# Side-chain edits in a nanobody against a putative zinc ribbon protein

The target is a putative zinc ribbon domain-containing protein from Chitinophagaceae.

Target sequence: MKNRQLCQSCSMPIEDPVLRGTQKDGSKSSEYCKYCYQDGAFVDPALTLDEMRSIVIRKMEENKIPEDIIEVAVSSLPHLKRWNQASLKR

Starting nanobody: EVQLVESGGGLVQPGRSLTLSCAASGFINDYDIHGWYRQAPGKQRELVAAIYDDAQYQADSVKGRFTISRDNAKNSIYLQMNSLRPEDTALYYCARFTLSPHPFDDVWGQGTQVTVSS

The two are predicted to dock like this:
């Protein structure tokens, strides 16, 4: 299953509950990882999709991942709940 | 979190085949980038193969000879190495990279040695 239980901010797999973030009431988030989301809020709420993409690309280039693999991988980011156009109208 | 353990290395003669395995202690999936790297003594570590979803990469030096594959049900990544040559001698590492910008979510194995010699 390709999209099962990914962080909707950074694509990190969160099937393991220890990787999940927390809601304001302390319960585990089903949508976000602990590095992106704590206490009901994003850890870096000012982060933009363009900044996110650039950081990920740089990480992959430093590890010698070829450009075509990087392009396929990062093309999934805009479809995550945090970054889709419906959330931009806030 | 994920830990990666490589196995399957050894001493083999030129022209032979080996299959390297990379067992993950946690979940893996199609949305991670998995790679096999190698490092010979005194050389820089180099990527030899990578896989993301259905996209695959093989370095020119191993193209047609090495194939990476992923088995999510077994939490494992494989490197099939055919027609081995002495220049393939190296310590082989598997690695997993997420799309996450967060530090320390990238995982490396400790490596398995492949030696190709007659």
């Amino acid at each position: 299953m390709k999209n099962r239980q990914l962080c909707q901010s950074c694509s990190m797999p969160i099937e393991d509950p220890v990787l999940r973030g927390t809601q304001k009431d302390g319960s585990k988030s089903s949508e976000y990882c602990k590095y992106c989301y704590q206490d009901g809020a994003f850890v870096d709420p000012a982060l933009t999709l363009d900044e996110m993409r650039s950081i990920v690309i740089r990480k992959m280039e430093e590890n010698k991942i070829p450009e075509d693999i990087i392009e396929v991988a990062v093309s999934s980011l805009p479809h995550l709940k945090r970054w889709n156009q419906a959330s931009l109208k806030r | 979190e994920v830990q990666l353990v490589e196995s399957g290395g050894g001493l083999v003669q030129p022209g032979r085949s080996l299959t390297l395995s990379c067992a993950a202690s946690g979940f893996i999936n199609d949305y991670d980038i998995h790679g096999w790297y190698r490092q010979a003594p005194g050389k820089q570590r180099e990527l030899v193969a990578a896989i993301y979803d259905d996209a695959q990469y093989q370095a020119d030096s191993v193209k047609g000879r090495f194939t990476i594959s992923r088995d999510n049900a077994k939490n494992s990544i494989y490197l099939q190495m055919n027609s081995l040559r002495p220049e393939d001698t190296a310590l082989y590492y598997c690695a997993r990279f997420t799309l996450s910008p967060h530090p320390f979510d990238d995982v490396w194995g400790q490596g398995t040695q492949v030696t190709v010699s007659s």

All structures and binding effects described here are predicted by computation, not measured.

## Y52→D and D105→P

Combining Y52→D in CDR2 with D105→P in CDR3 gives a poorer predicted binder than the starting design, which remains the current lead. Y52 lies against target helix residues V72 and A73; aspartate touches I69 and V72 and hydrogen-bonds to the A73 backbone. Proline loses the marginal contact of D105 with target M12. A charge probably suits the nonpolar helix face less than a ring does, but either edit could be responsible.

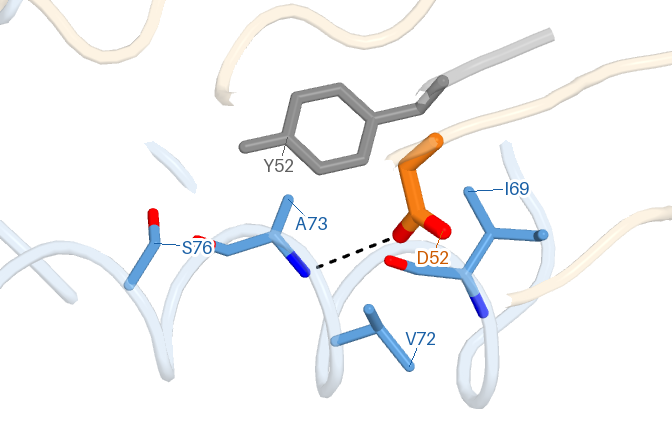
Y52→D beside target I69, V72, A73 and S76, with the old side chain gray, the new one orange and the target blue. Dashes in these pictures mark polar contacts in a single prediction; the discussion ignores those that don't recur across predictions.

## I33→V and Y57→H

With I33→V in CDR1 and Y57→H in CDR2, predicted binding is improved, and this variant becomes the current lead. Valine keeps isoleucine's contacts with target M60, I65 and I69. Histidine, like tyrosine, rests on target P66 and I69, but also hydrogen-bonds to D68. Nearby, binder Y52 gains a hydrogen bond to target S76. These polar contacts may explain the gain, although neither edit is tested alone.

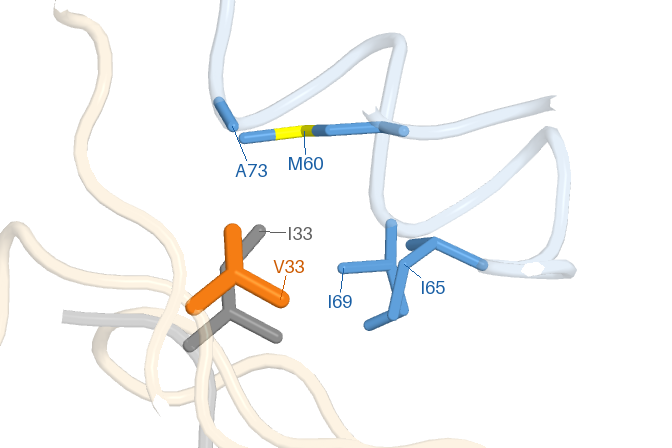
I33→V with target M60, I65, I69 and A73.

## Y52→F

Y52→F leaves predicted binding essentially unchanged and is not kept. Phenylalanine cannot hydrogen-bond to target S76, but still touches it and covers V72 and A73. The ring appears to matter more than its hydroxyl.

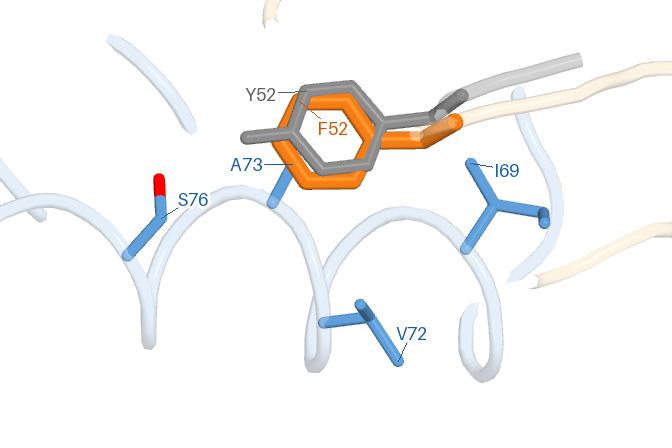
Y52→F with target I69, V72, A73 and S76.

## Y31→H and L99→Y

Predicted affinity decreases sharply with Y31→H in CDR1 and L99→Y in CDR3, so the current lead stands. Either residue at position 31 touches target L6. L99 sits against target A73 and L77, whereas tyrosine leaves L77, spreads over S11, V56 and M60, and hydrogen-bonds to the A73 backbone. Binder Y52 and T98 lose their hydrogen bonds to target S76 and K59. The bulkier residue at 99 may displace its neighbors, though a cost from Y31→H cannot be excluded.

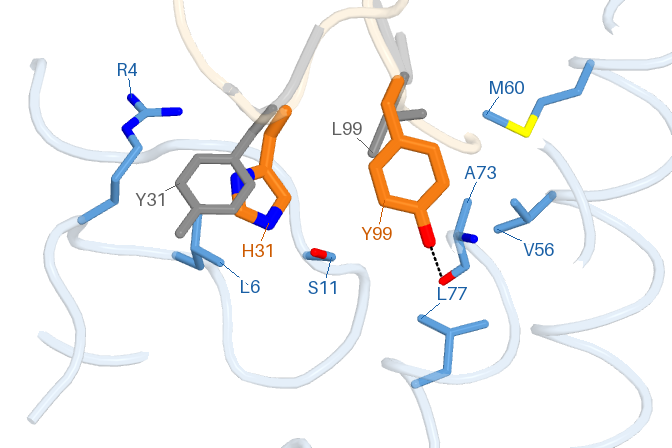
L99→Y and Y31→H, with the old binder overlaid on the new pose, among target residues including L6, V56, M60, A73 and L77.

## N29→H

The CDR1 variant N29→H is about as likely to bind as the current lead, by the model, and is set aside. Histidine retains asparagine's contact with target P13 and also reaches L6, with no evident benefit.

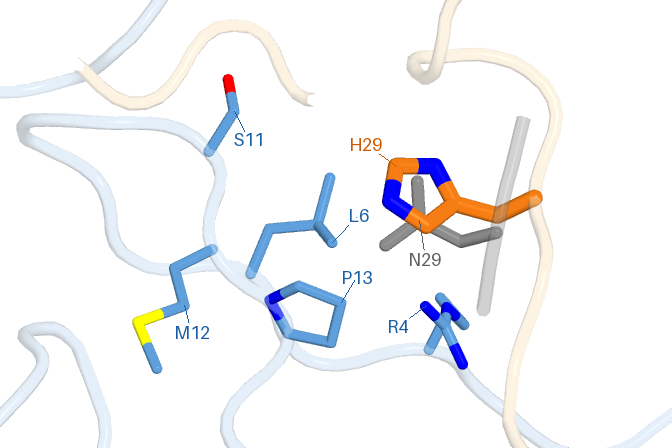
N29→H with target R4, L6, S11, M12 and P13.

## D32→I

D32→I in CDR1 makes a better predicted binder and is carried forward. Aspartate only grazes target P13, while isoleucine settles against it; binder L99 also gains contact with target V56. A proline ring offers a hydrocarbon surface, which plausibly suits an aliphatic partner better than a carboxylate.

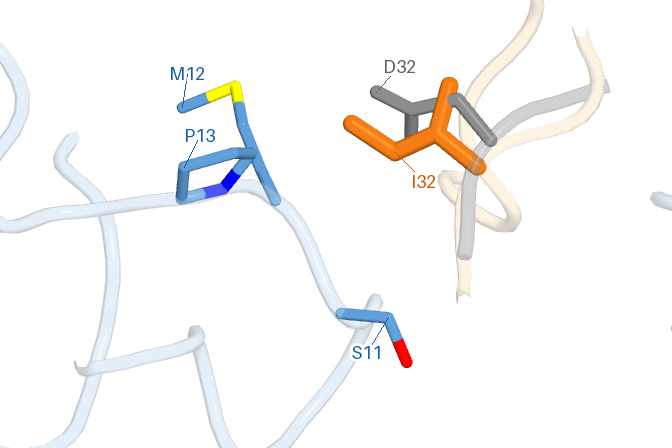
D32→I with target S11, M12 and P13.

## A55→L

Predicted affinity holds about level with A55→L in CDR2, and alanine stays. Leucine adds target I69 to the existing V72 contact, but binder H57 loses its hold on target D68, and binder L99 leaves target V56. The gains and losses may cancel.

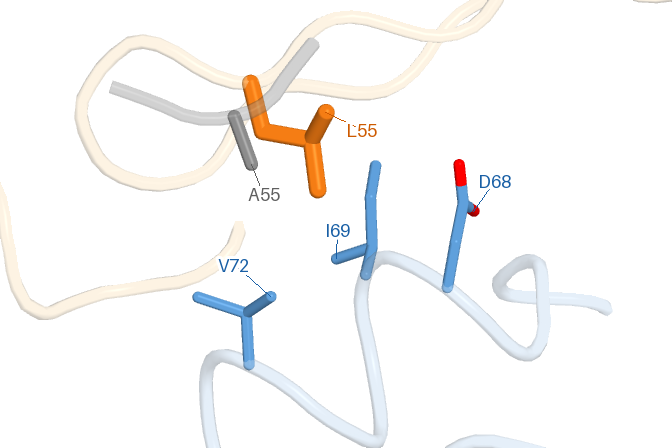
A55→L with target D68, I69 and V72.

## Y52→I and H57→I

When Y52→I and H57→I are made together, predicted binding is reduced, and neither is kept. Both isoleucines find nonpolar partners on the target: I69, V72 and A73 for position 52, and P66 and I69 for position 57. However, the hydrogen bonds to target S76 and D68 disappear. Since phenylalanine manages without the S76 bond, the missing ring at 52 or the lost D68 contact is the likelier cause.

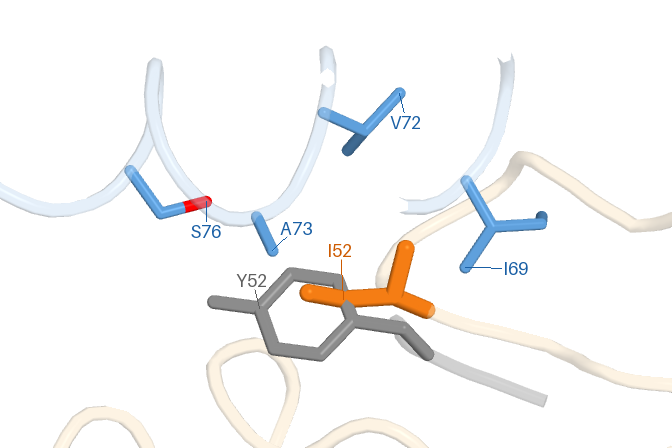
Y52→I with target I69, V72, A73 and S76.

## F97→L

F97→L in CDR3 yields a comparable predicted binder, leaving the current lead in place. Leucine meets the same target residues as phenylalanine, M60, N63 and I65, which suggests that this position needs hydrophobic bulk but not necessarily a ring.

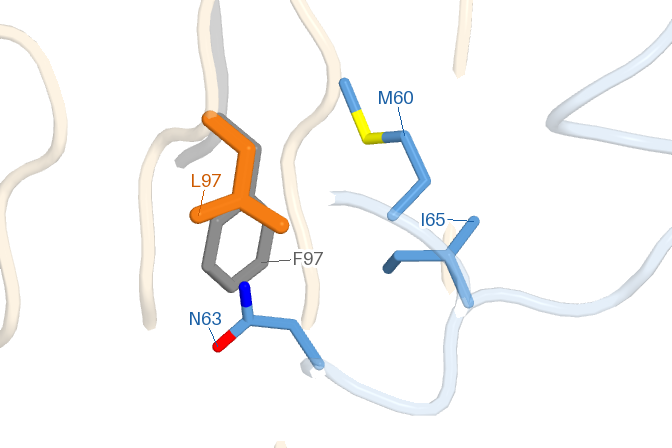
F97→L with target M60, N63 and I65.

## F27→I

After F27→I in CDR1, predicted binding is much the same, and the edit is dropped. Both side chains lean on target E15, a contact that seems indifferent to their shape. Binder N29 loses its hydrogen bond to the target S11 backbone without apparent cost.

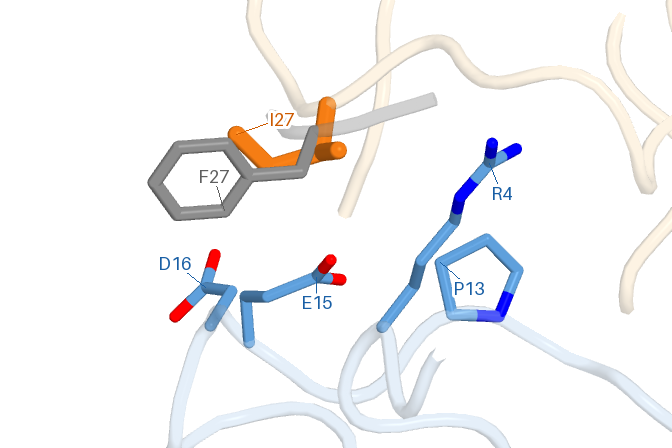
F27→I with target R4, P13, E15 and D16.

## Y52→F in the presence of I32

Made on the current lead, which now carries I32, Y52→F again has little effect on predicted affinity, and tyrosine is retained. The ring still covers target V72, A73 and S76, and the hydrogen bond to S76 again appears dispensable.

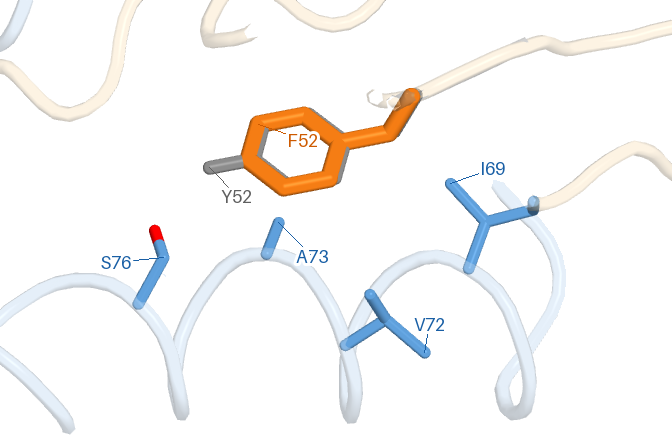
Y52→F beside target I69, V72, A73 and S76.

## H102→V

By the model, H102→V in CDR3 is neither more nor less likely to bind, so histidine stays. H102 only brushes target Y35 and K59. Valine sits against Y35 and hydrogen-bonds to K59 through its own backbone, while binder N29 loses its bond to target S11. Closer local contact brings no net advantage here.

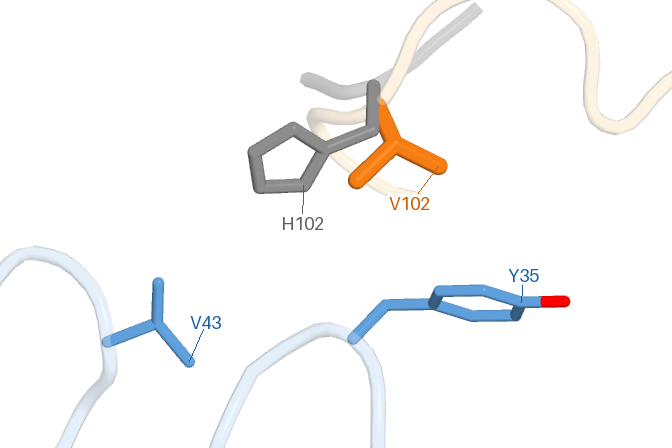
H102→V with target Y35 and V43.

## P103→G

Predicted affinity increases with P103→G in CDR3, and the variant becomes the current lead. Neither residue contacts the target consistently, so direct contacts do not explain the result. Elsewhere, binder D105 gains contact with target M12, while binder L99 loses target V56. Glycine allows backbone angles that proline forbids and may let the loop settle more favorably.

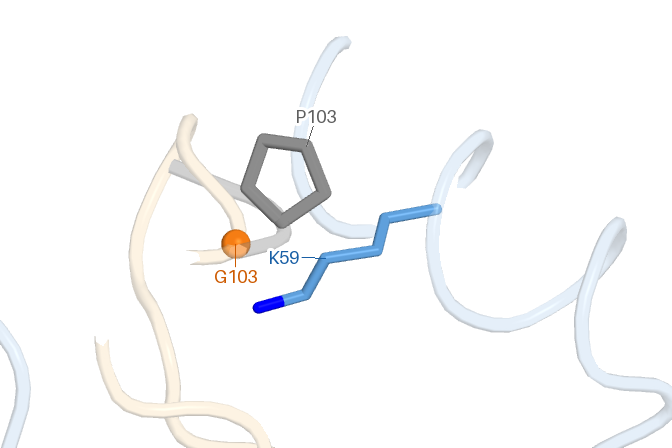
P103→G with target K59.

## L99→P and D105→L

The variant carrying L99→P and D105→L is a far poorer predicted binder and is discarded. L99 contacts target C10, A73 and L77 and shares a main-chain hydrogen bond with C10. Proline, which is shorter and lacks an amide hydrogen, loses that bond and merely skims the site. Leucine at 105 keeps target M12 but loses Y35. The disruption at 99 looks greater, but both edits may contribute.

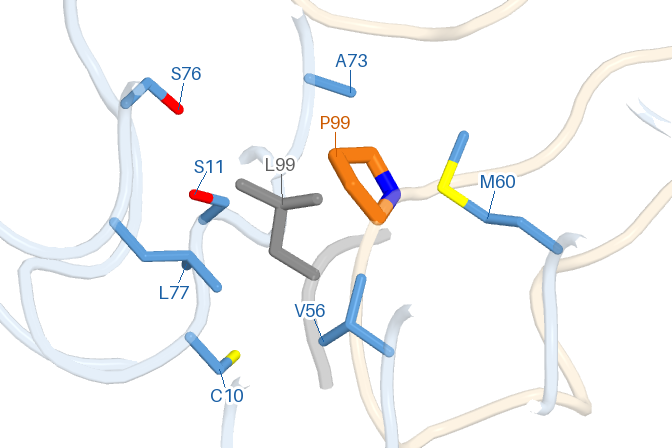
L99→P among target residues including C10, V56, M60, A73 and L77.

## Y52→N

Y52→N makes the nanobody much less likely to bind, by the model, and the current lead is retained. Tyrosine covers target V72 and A73 and hydrogen-bonds to S76. The asparagine variant cannot be placed reliably on the target, so its contacts are unknown. The outcome is nonetheless consistent with a preference for an aromatic ring here.

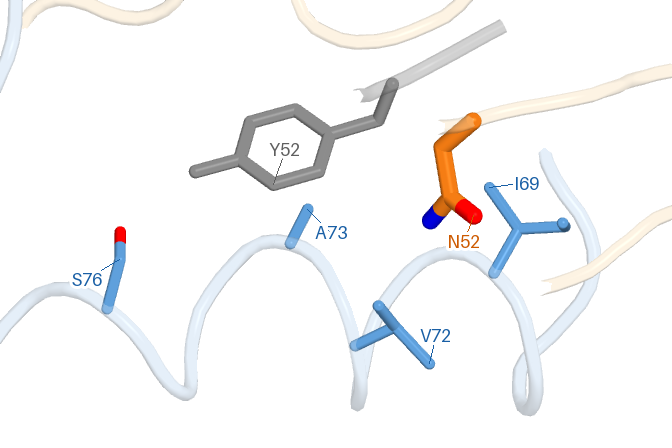
Y52→N with target I69, V72, A73 and S76.

## D105→T

Predicted binding is greatly reduced by D105→T, and aspartate stays. D105 rests against target M12 and Y35, whereas threonine leaves both and scarcely reaches K59. Binder L99 also stops packing against target C10, and binder N29 loses its bond to target S11. Aspartate may help hold CDR3 in shape, since it forms no salt bridge with the target that would explain the loss.

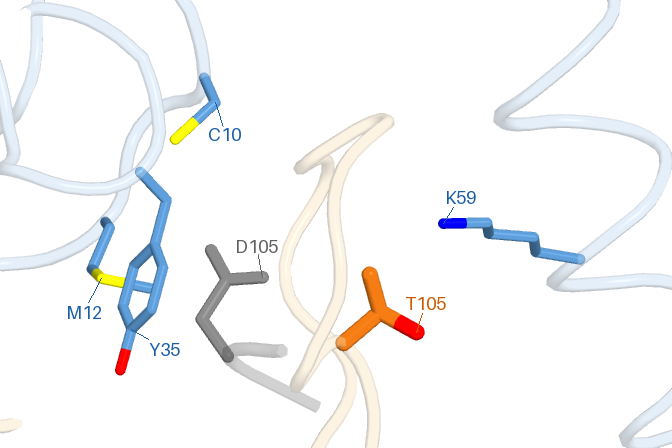
D105→T with target C10, M12, Y35 and K59.

## The final design

The best design of the series carries D32→I, I33→V, Y57→H and P103→G. It is a far better predicted binder than the start, and its interface is modelled with confidence.

Final sequence: EVQLVESGGGLVQPGRSLTLSCAASGFINDYIVHGWYRQAPGKQRELVAAIYDDAQHQADSVKGRFTISRDNAKNSIYLQMNSLRPEDTALYYCARFTLSPHGFDDVWGQGTQVTVSS

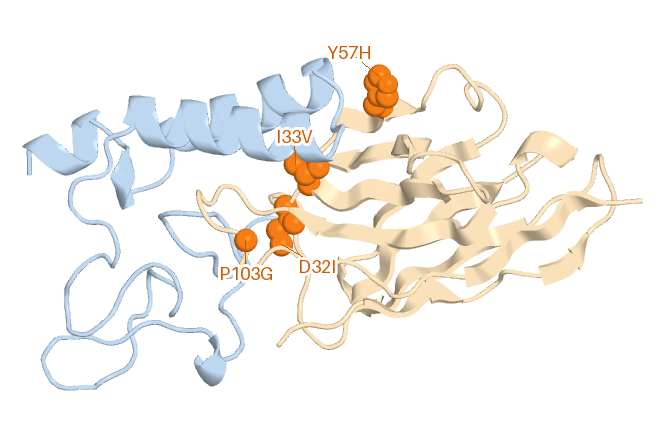
The final complex, with the target pale blue, the binder pale orange and the side chains that differ from the start as orange spheres.

## What this target wants from a binder

The predictions favor nonpolar cover for the target's helices, with polar contacts alongside. Binder position 52 does best with an aromatic ring, tyrosine or phenylalanine, over target V72 and A73. Binder V33 and H57 are favored as a pair, the first against target M60, I65 and I69 and the second hydrogen-bonded to D68. Phenylalanine and leucine serve equally at position 97, and isoleucine is preferred to aspartate at position 32, opposite target P13.

In CDR3, the favored arrangement has leucine at 99 bridging target C10, A73 and L77, glycine at 103, and aspartate at 105 beside target M12 and Y35. Target K59 is held by the backbones of binder T98 and S100 and a salt bridge from D106, although no variant edits these positions.

The predictions argue against small polar residues at 52 and threonine at 105. They also disfavor tyrosine or proline at 99, though only on the evidence of paired edits. Added contact at positions 29, 55 and 102 offers no predicted gain in the variants tried.